The target is an ASCH domain-containing protein from Alphaproteobacteria.

Target sequence: MADTIPAITVWQPWATLIALKLKPWEFRKWPAPKSLVGRRLAIHAGARPMKKDELKELLLMLRKEGEMGTGLEVEPSIELLERCLAGLALPLSHIVCTVRLGTPILASQLPARYVDSDRINHQMFAWPMEEVRALEPPVPATGAQGFWNWKGADAHG

Starting nanobody, numbered sequentially along the chain: EVQLQASGGGLVQAGGSLRLSCAASGRTDDNARMAWFRQAPGKEREFVTAITRIYGLTSYTDSVKGRFTISRDNAKNTVYLEMNSLKPEDTAVYYCATEDPDTRGPFSYADGYNYWGQGTQVTVSS

Predicted complex (target, then binder):
């Protein structure tokens, strides 16, 4: 049996934010497949480069709305994003961490500090990112749409 | 399985400085964030500051911003807290802690840390 881990592809800076535990929930329009709940999931940083205007928009949201509007740990996230604007490169086309996928809940059921009206109005699901294990260094991988199977180079469970 | 040894406390006059250190030994999580908490007599333990292993990203409680600086030496698995412009209100036992892998809350939640040092006393006289 190949040592495969289910994986999802997430654009930067969101993949690194998960790996650093600055983003405790991944928001999706549907609940995760039941067969994946409780399992290790690889977080793959996609190939898409970060765009400066998108980083600046996220910084503005962090400064204006804090955790309520972003779901992020505010101060360390601001620091990371400012360094990215100043030239810090984040991994692309790499597995950056593994997580245990917790039981999805509706965004309306989150503590108030993590909820915004847009997520509630669109009935988003929060996928808990639990037991995060950052890969240092990240491991190169080519992603795919949806859930895909990653053959871990060193059984990074 | 992780042991944390905090040191560097002492008695200092208001306005003075101290440097605390916290050495970690044993098996540590590759991305374990480390934090300092403090507890004054008769008060609950409160968050002071934390630092991530990767990129060294920091967070501080408001009352210490601009006065305290956290840093880490990953090669030595050691975290430092440089405390300047100390006030009598900073008097407390200072605890270092490293996070639980299942942390889902803010850096400031003590329940997110599963390994704790024994603490080091800081006393600031007026």
């Amino acid at each position: 049996m190949a040592d495969t881990i289910p994986a999802i592809t997430v654009w930067q800076p969101w993949a690194t934010l998960i790996a650093l535990k600055l983003k405790p929930w991944e928001f999706r329009k549907w609940p995760a497949p039941k067969s994946l709940v409780g399992r290790r999931l690889a977080i793959h940083a996609g190939a898409r480069p970060m765009k400066k205007d998108e980083l600046k928009e996220l910084l503005l949201m962090l400064r204006k709305e804090g955790e309520m509007g972003t779901g992020l740990e505010v101060e360390p996230s601001i620091e990371l994003l400012e360094r990215c604007l100043a030239g810090l490169a984040l991994p692309l086309s790499h597995i950056v961490c593994t997580v245990r996928l917790g039981t999805p809940i509706l965004a309306s059921q989150l503590p108030a500090r993590y909820v915004d009206s847009d997520r509630i109005n669109h009935q988003m699901f929060a996928w808990p990112m639990e037991e995060v294990r950052a890969l240092e260094p990240p491991v190169p991988a080519t992603g795919a749409q949806g859930f895909w199977n990653w053959k871990g180079a060193d059984a990074h469970g | 399985e992780v042991q944390l040894q905090a040191s560097g406390g002492g008695l200092v006059q208001a306005g003075g400085s101290l440097r605390l250190s916290c050495a970690a030994s044993g098996r540590t999580d590759d991305n374990a964030r480390m934090a300092w908490f403090r507890q004054a007599p008769g008060k609950e333990r409160e968050f002071v500051t934390a630092i991530t292993r990767i990129y060294g990203l920091t967070s501080y409680t408001d009352s210490v911003k601009g006065r305290f600086t956290i840093s880490r030496d990953n090669a030595k698995n050691t975290v430092y807290l440089e405390m300047n412009s100390l006030k009598p209100e900073d008097t407390a036992v200072y605890y270092c802690a490293t996070e639980d892998p299942d942390t889902r809350g803010p850096f400031s939640y003590a329940d997110g840390y599963n390994y704790w040092g024994q603490g080091t006393q800081v006393t600031v006289s007026s």

All structures and binding effects described here are computational predictions, not measurements.

The first step combines T103V, P106G and S108R in CDR3, and the variant ranks higher than the starting nanobody. Where S108 had no stable contact, R108 forms a salt bridge with target E75. V103 gives up a marginal contact with target K21, and G106 grazes target E73, whereas the proline lay against target R113. Binder S59 gains a hydrogen bond to E75, while binder P101 trades its backbone hydrogen bond to K21 for packing against target E131. The new charge pair plausibly helps, although this step cannot separate the mutations. All three are carried into the new parent, the best design so far.

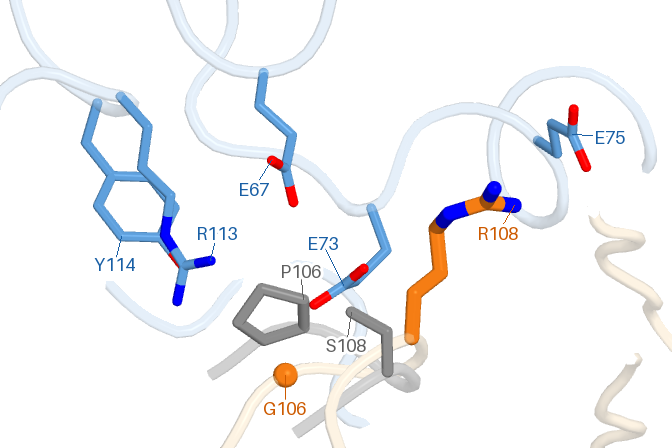
P106G and S108R near target E73, E75 and R113, with old side chains gray, new ones orange and target residues blue. Throughout, dashed lines are the polar contacts of just the one model drawn; only those that persist from model to model count as bonds in the text.

I54F, in CDR2, leaves predicted binding about the same. Isoleucine rests against target L20 and E136; the larger ring keeps E136 but exchanges L20 for target A134, apparently an even trade. The parent retains I54.

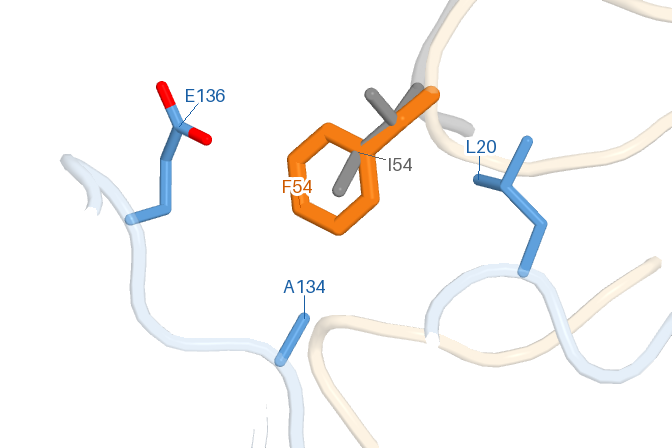
I54F beside target L20, A134 and E136.

D30N, in CDR1, is predicted to improve binding. The aspartate has no lasting contact, whereas asparagine hydrogen-bonds to the backbone of target A134. An amide can donate a hydrogen bond where a carboxylate cannot, which may explain the gain. N30 is kept.

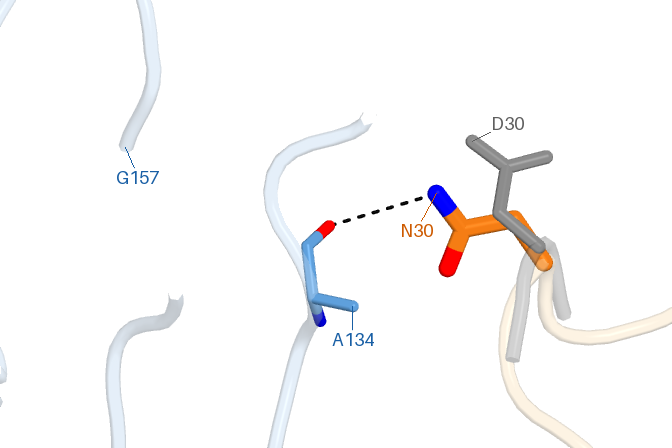
D30N with target A134 and G157.

With Y55Q in CDR2, the modelled interface deteriorates sharply. The tyrosine lies among target L20, L80, L88 and L90, and its backbone hydrogen-bonds to target R83. Glutamine preserves that bond and adds a side-chain bond to R83, but of the leucines it contacts only L20. CDR1 and CDR3 contacts also shift. The added polar interaction seems a poor substitute for covering a hydrophobic patch, and Y55 stays.

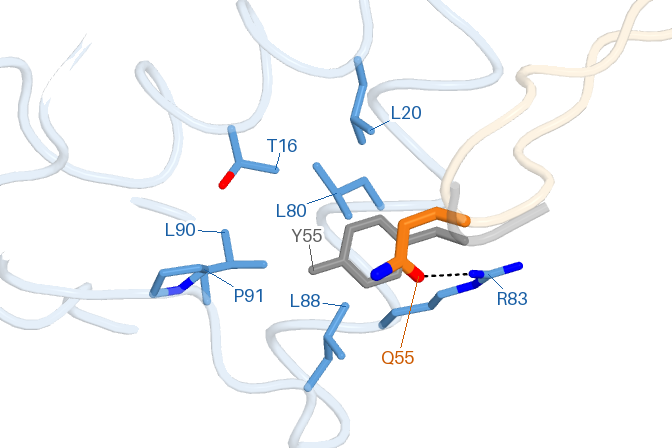
Y55Q among target L20, L80, R83, L88 and L90.

The CDR3 mutation D102V ranks level with the parent. Valine still touches target E131 and removes a negative charge from beside it. That relief of possible repulsion brings no evident benefit, and the mutation is not adopted.

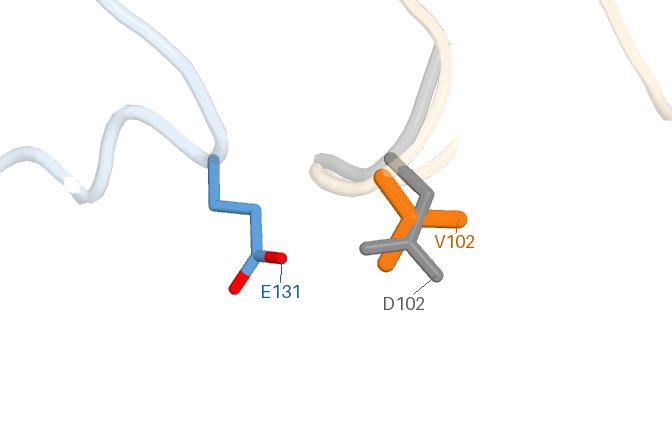
D102V next to target E131.

S59N, in CDR2, makes little difference to predicted binding. Serine touches and hydrogen-bonds to target E75; asparagine lies against target E75 and P76 without that bond, and binder R108 loses its salt bridge. Extra packing may offset the polar losses. The parent is unchanged.

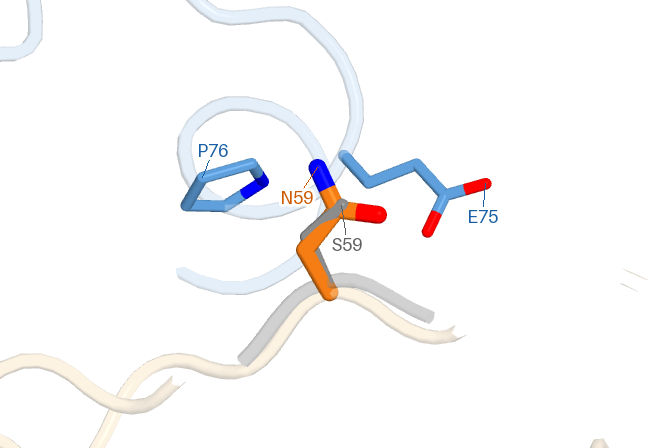
S59N with target E75 and P76.

D100T, in CDR3, gives a better predicted binder. The aspartate makes no persistent contact and threonine only brushes target K21, so the contacts do not explain the gain. Removing negative charge near a site rich in glutamates is one possible cause. T100 joins the parent.

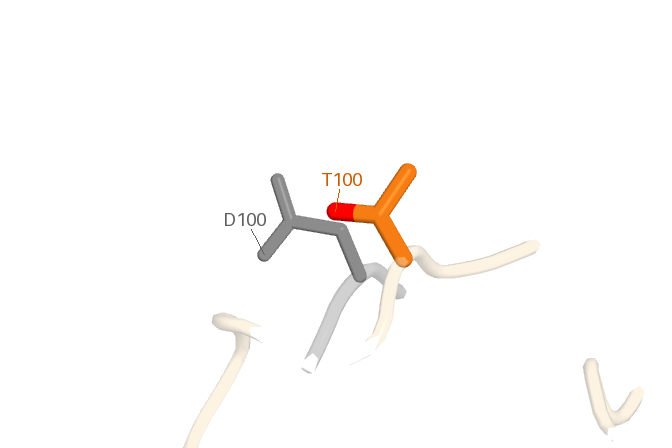
D100T, with no target residue close enough to be drawn.

L57K, in CDR2, ranks far lower than the parent. Leucine sits against P76, E79 and L80 on a target helix, while the lysine variant cannot be placed reliably on the target, leaving its contacts unknown. A charged group is probably costly in this largely nonpolar spot, even with E79 nearby. L57 is retained.

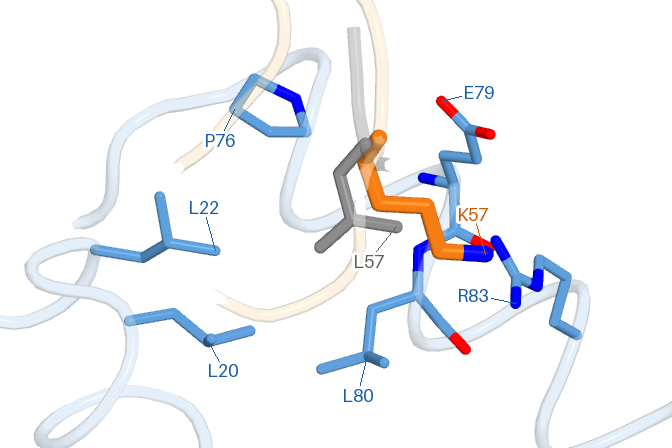
L57K laid onto the parent's pose, near target P76, E79 and L80.

Y55W, in CDR2, is predicted to impair binding severely. Tryptophan keeps the tyrosine's contacts with the target leucines and its backbone bond to target R83, and also reaches target T16. These contacts do not account for the drop, though the bulkier ring may fit the patch less comfortably. The mutation is discarded.

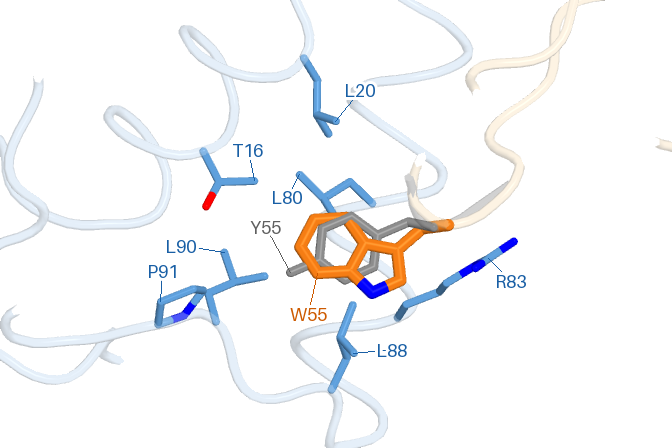
Y55W among target T16, L20, L80, R83, L88 and L90.

With Y109T in CDR3, the modelled interface improves. Tyrosine only skims target R113, and threonine has no stable target contact, so no new interaction explains the result. The smaller residue may suit the loop's conformation. T109 is carried forward.

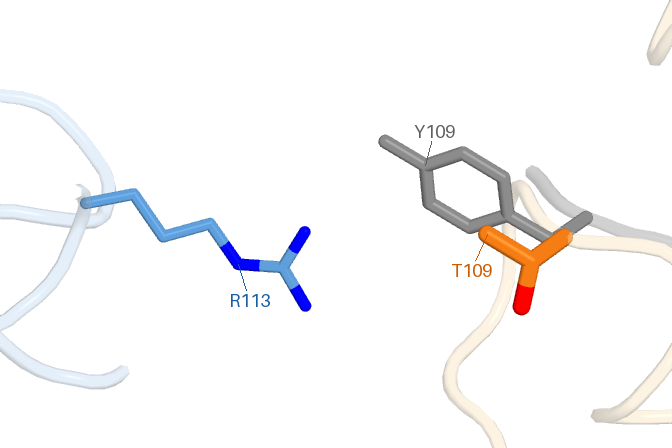
Y109T near target R113.

The CDR2 mutation L57A yields a much poorer predicted binder. Alanine reaches target P76 but no longer E79 or L80, and neighbouring binder T58 loses its hydrogen bonds to E79. New contacts of binder T52 with target L20 and binder Y55 with target T16 do not compensate. Leucine's length appears to seat this stretch against the helix, and it stays.

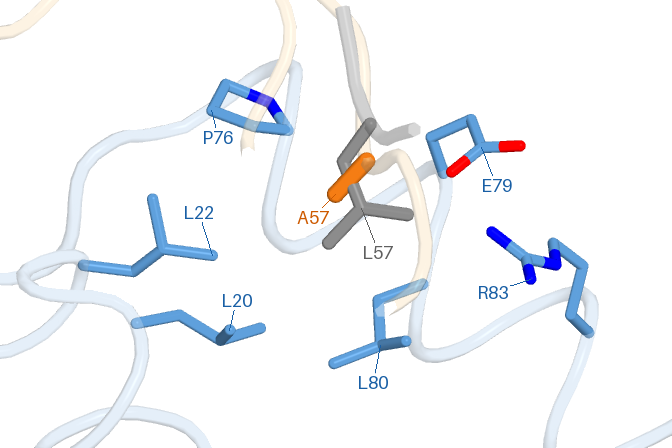
L57A facing target P76, E79 and L80.

F107I, in CDR3, ranks about the same as the parent. Isoleucine maintains the packing and backbone hydrogen bond with target E73 but loses the ring's contacts with target L22 and P76, suggesting that those are dispensable here. The parent keeps F107.

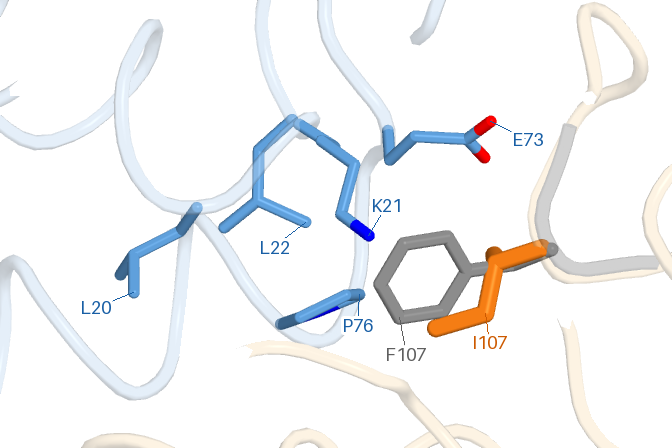
F107I with target L22, E73 and P76.

R108H, also in CDR3, is predicted to impair binding. The salt bridge with target E75 gives way to a glancing contact with target E73, and binder F107 loses its backbone bond to E73. Shorter and mostly neutral, histidine probably suits this acidic surface less well. R108 remains.

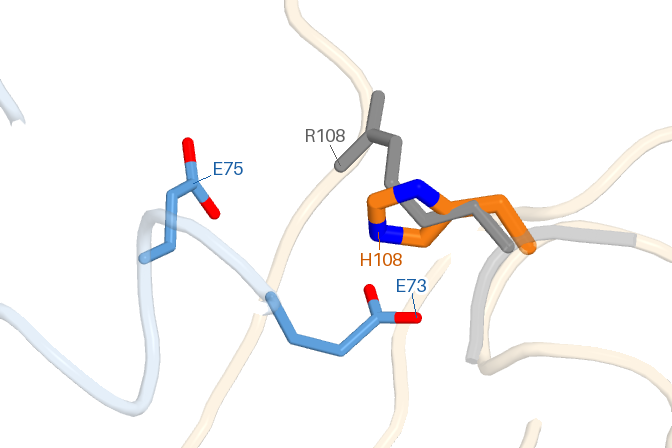
R108H beside target E73 and E75.

The CDR3 variant F107W ranks far lower. Like phenylalanine, tryptophan contacts target L22, E73 and P76, but the backbone hydrogen bond to E73 disappears. Since isoleucine kept both that bond and the ranking, backbone placement may matter more than side-chain coverage, and the larger ring may disturb it. The parent stands.

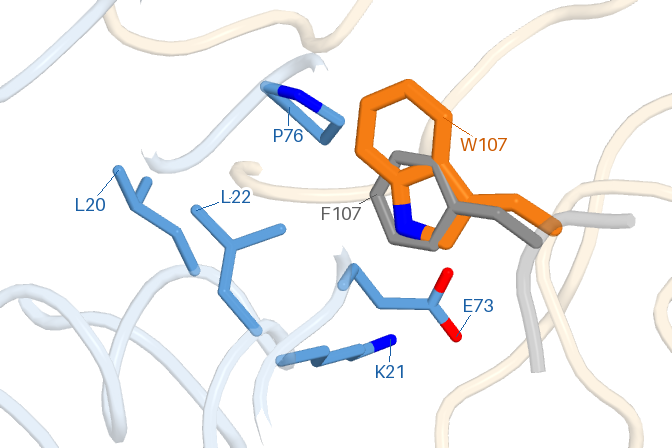
F107W against target L22, E73 and P76.

L57V, in CDR2, makes a poorer predicted binder. Valine touches target P76, E79 and L80 just as leucine does, while binder Y55 gains target T16 and binder D62 is no longer close to the like charge of target E75. None of this explains the decline, but the shorter, β-branched side chain may pack less snugly, consistent with the larger loss for alanine. Leucine is kept.

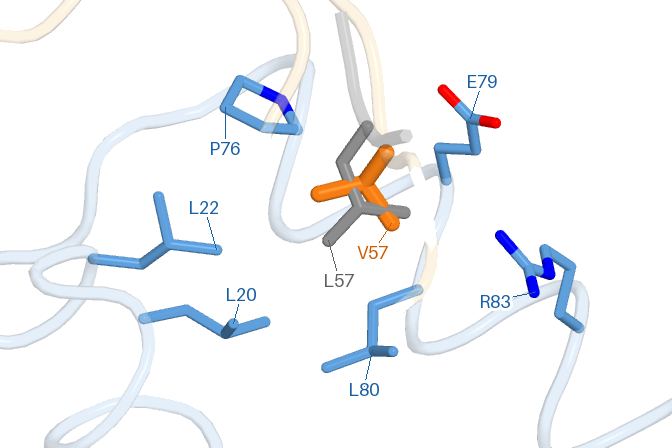
L57V alongside target P76, E79 and L80.

When N31I in CDR1, G56N in CDR2 and P101E in CDR3 are made in one step, the modelled interface deteriorates greatly. I31 loses the asparagine's hydrogen bond to the backbone of target A19 and its packing against target A134. Position 56 remains in faint contact with target E79. Proline 101 lay against target E131 and R133, whereas glutamate merely grazes target K21. A new salt bridge between binder R53 and target E136 does not make up the difference. The lost contacts and added negative charge could all contribute, but no single mutation can be blamed, and none is kept.

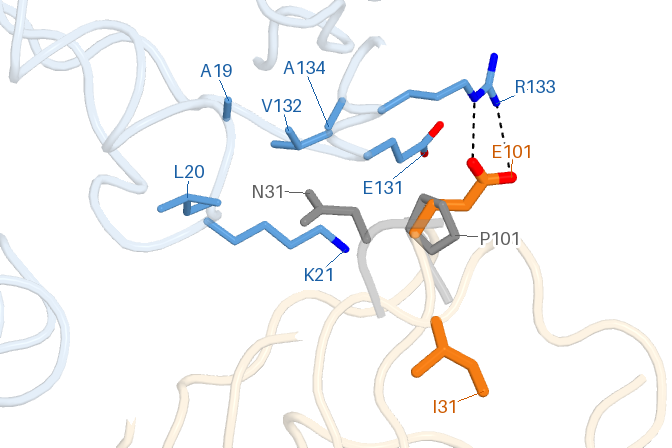
N31I and P101E with target A19, K21, E131, R133 and A134.

The best design carries D30N, D100T, T103V, P106G, S108R and Y109T. It ranks far higher than the starting nanobody, and its interface is predicted with confidence.

Final sequence: EVQLQASGGGLVQAGGSLRLSCAASGRTDNNARMAWFRQAPGKEREFVTAITRIYGLTSYTDSVKGRFTISRDNAKNTVYLEMNSLKPEDTAVYYCATETPDVRGGFRTADGYNYWGQGTQVTVSS

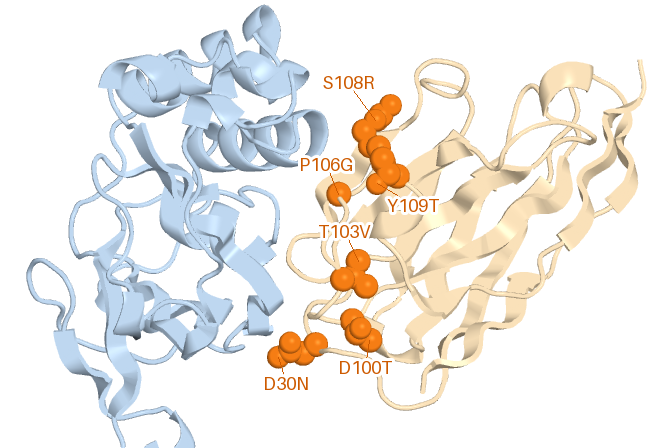
The whole final complex, with the target pale blue, the binder pale orange and side chains that differ from the start as orange spheres.

Against this target, the predictions favor closely fitted hydrophobic side chains in CDR2: tyrosine at binder position 55 over target L20, L80, L88 and L90, and leucine at 57 against target P76, E79 and L80. In CDR3, position 107 accepts phenylalanine or isoleucine, both of which preserve the backbone bond to target E73.

Around these residues, the predictions favor arginine at binder position 108 facing target E75, asparagine at 30 bonding to the backbone of target A134, and threonine at 100 and 109, where direct contact is slight or absent. The modelled interface also includes salt bridges from binder K65, E99 and R104 to target E75, K21 and E130, respectively, although these were not varied. Binder N31 and P101 seem worth preserving, on the evidence of a combined step only.

The changes to avoid in the binder are tryptophan at 55 or 107, glutamine at 55, a shorter side chain or lysine at 57, and histidine at 108. An extra contact does not by itself improve predicted binding; at the hydrophobic positions, size and shape appear to count for more.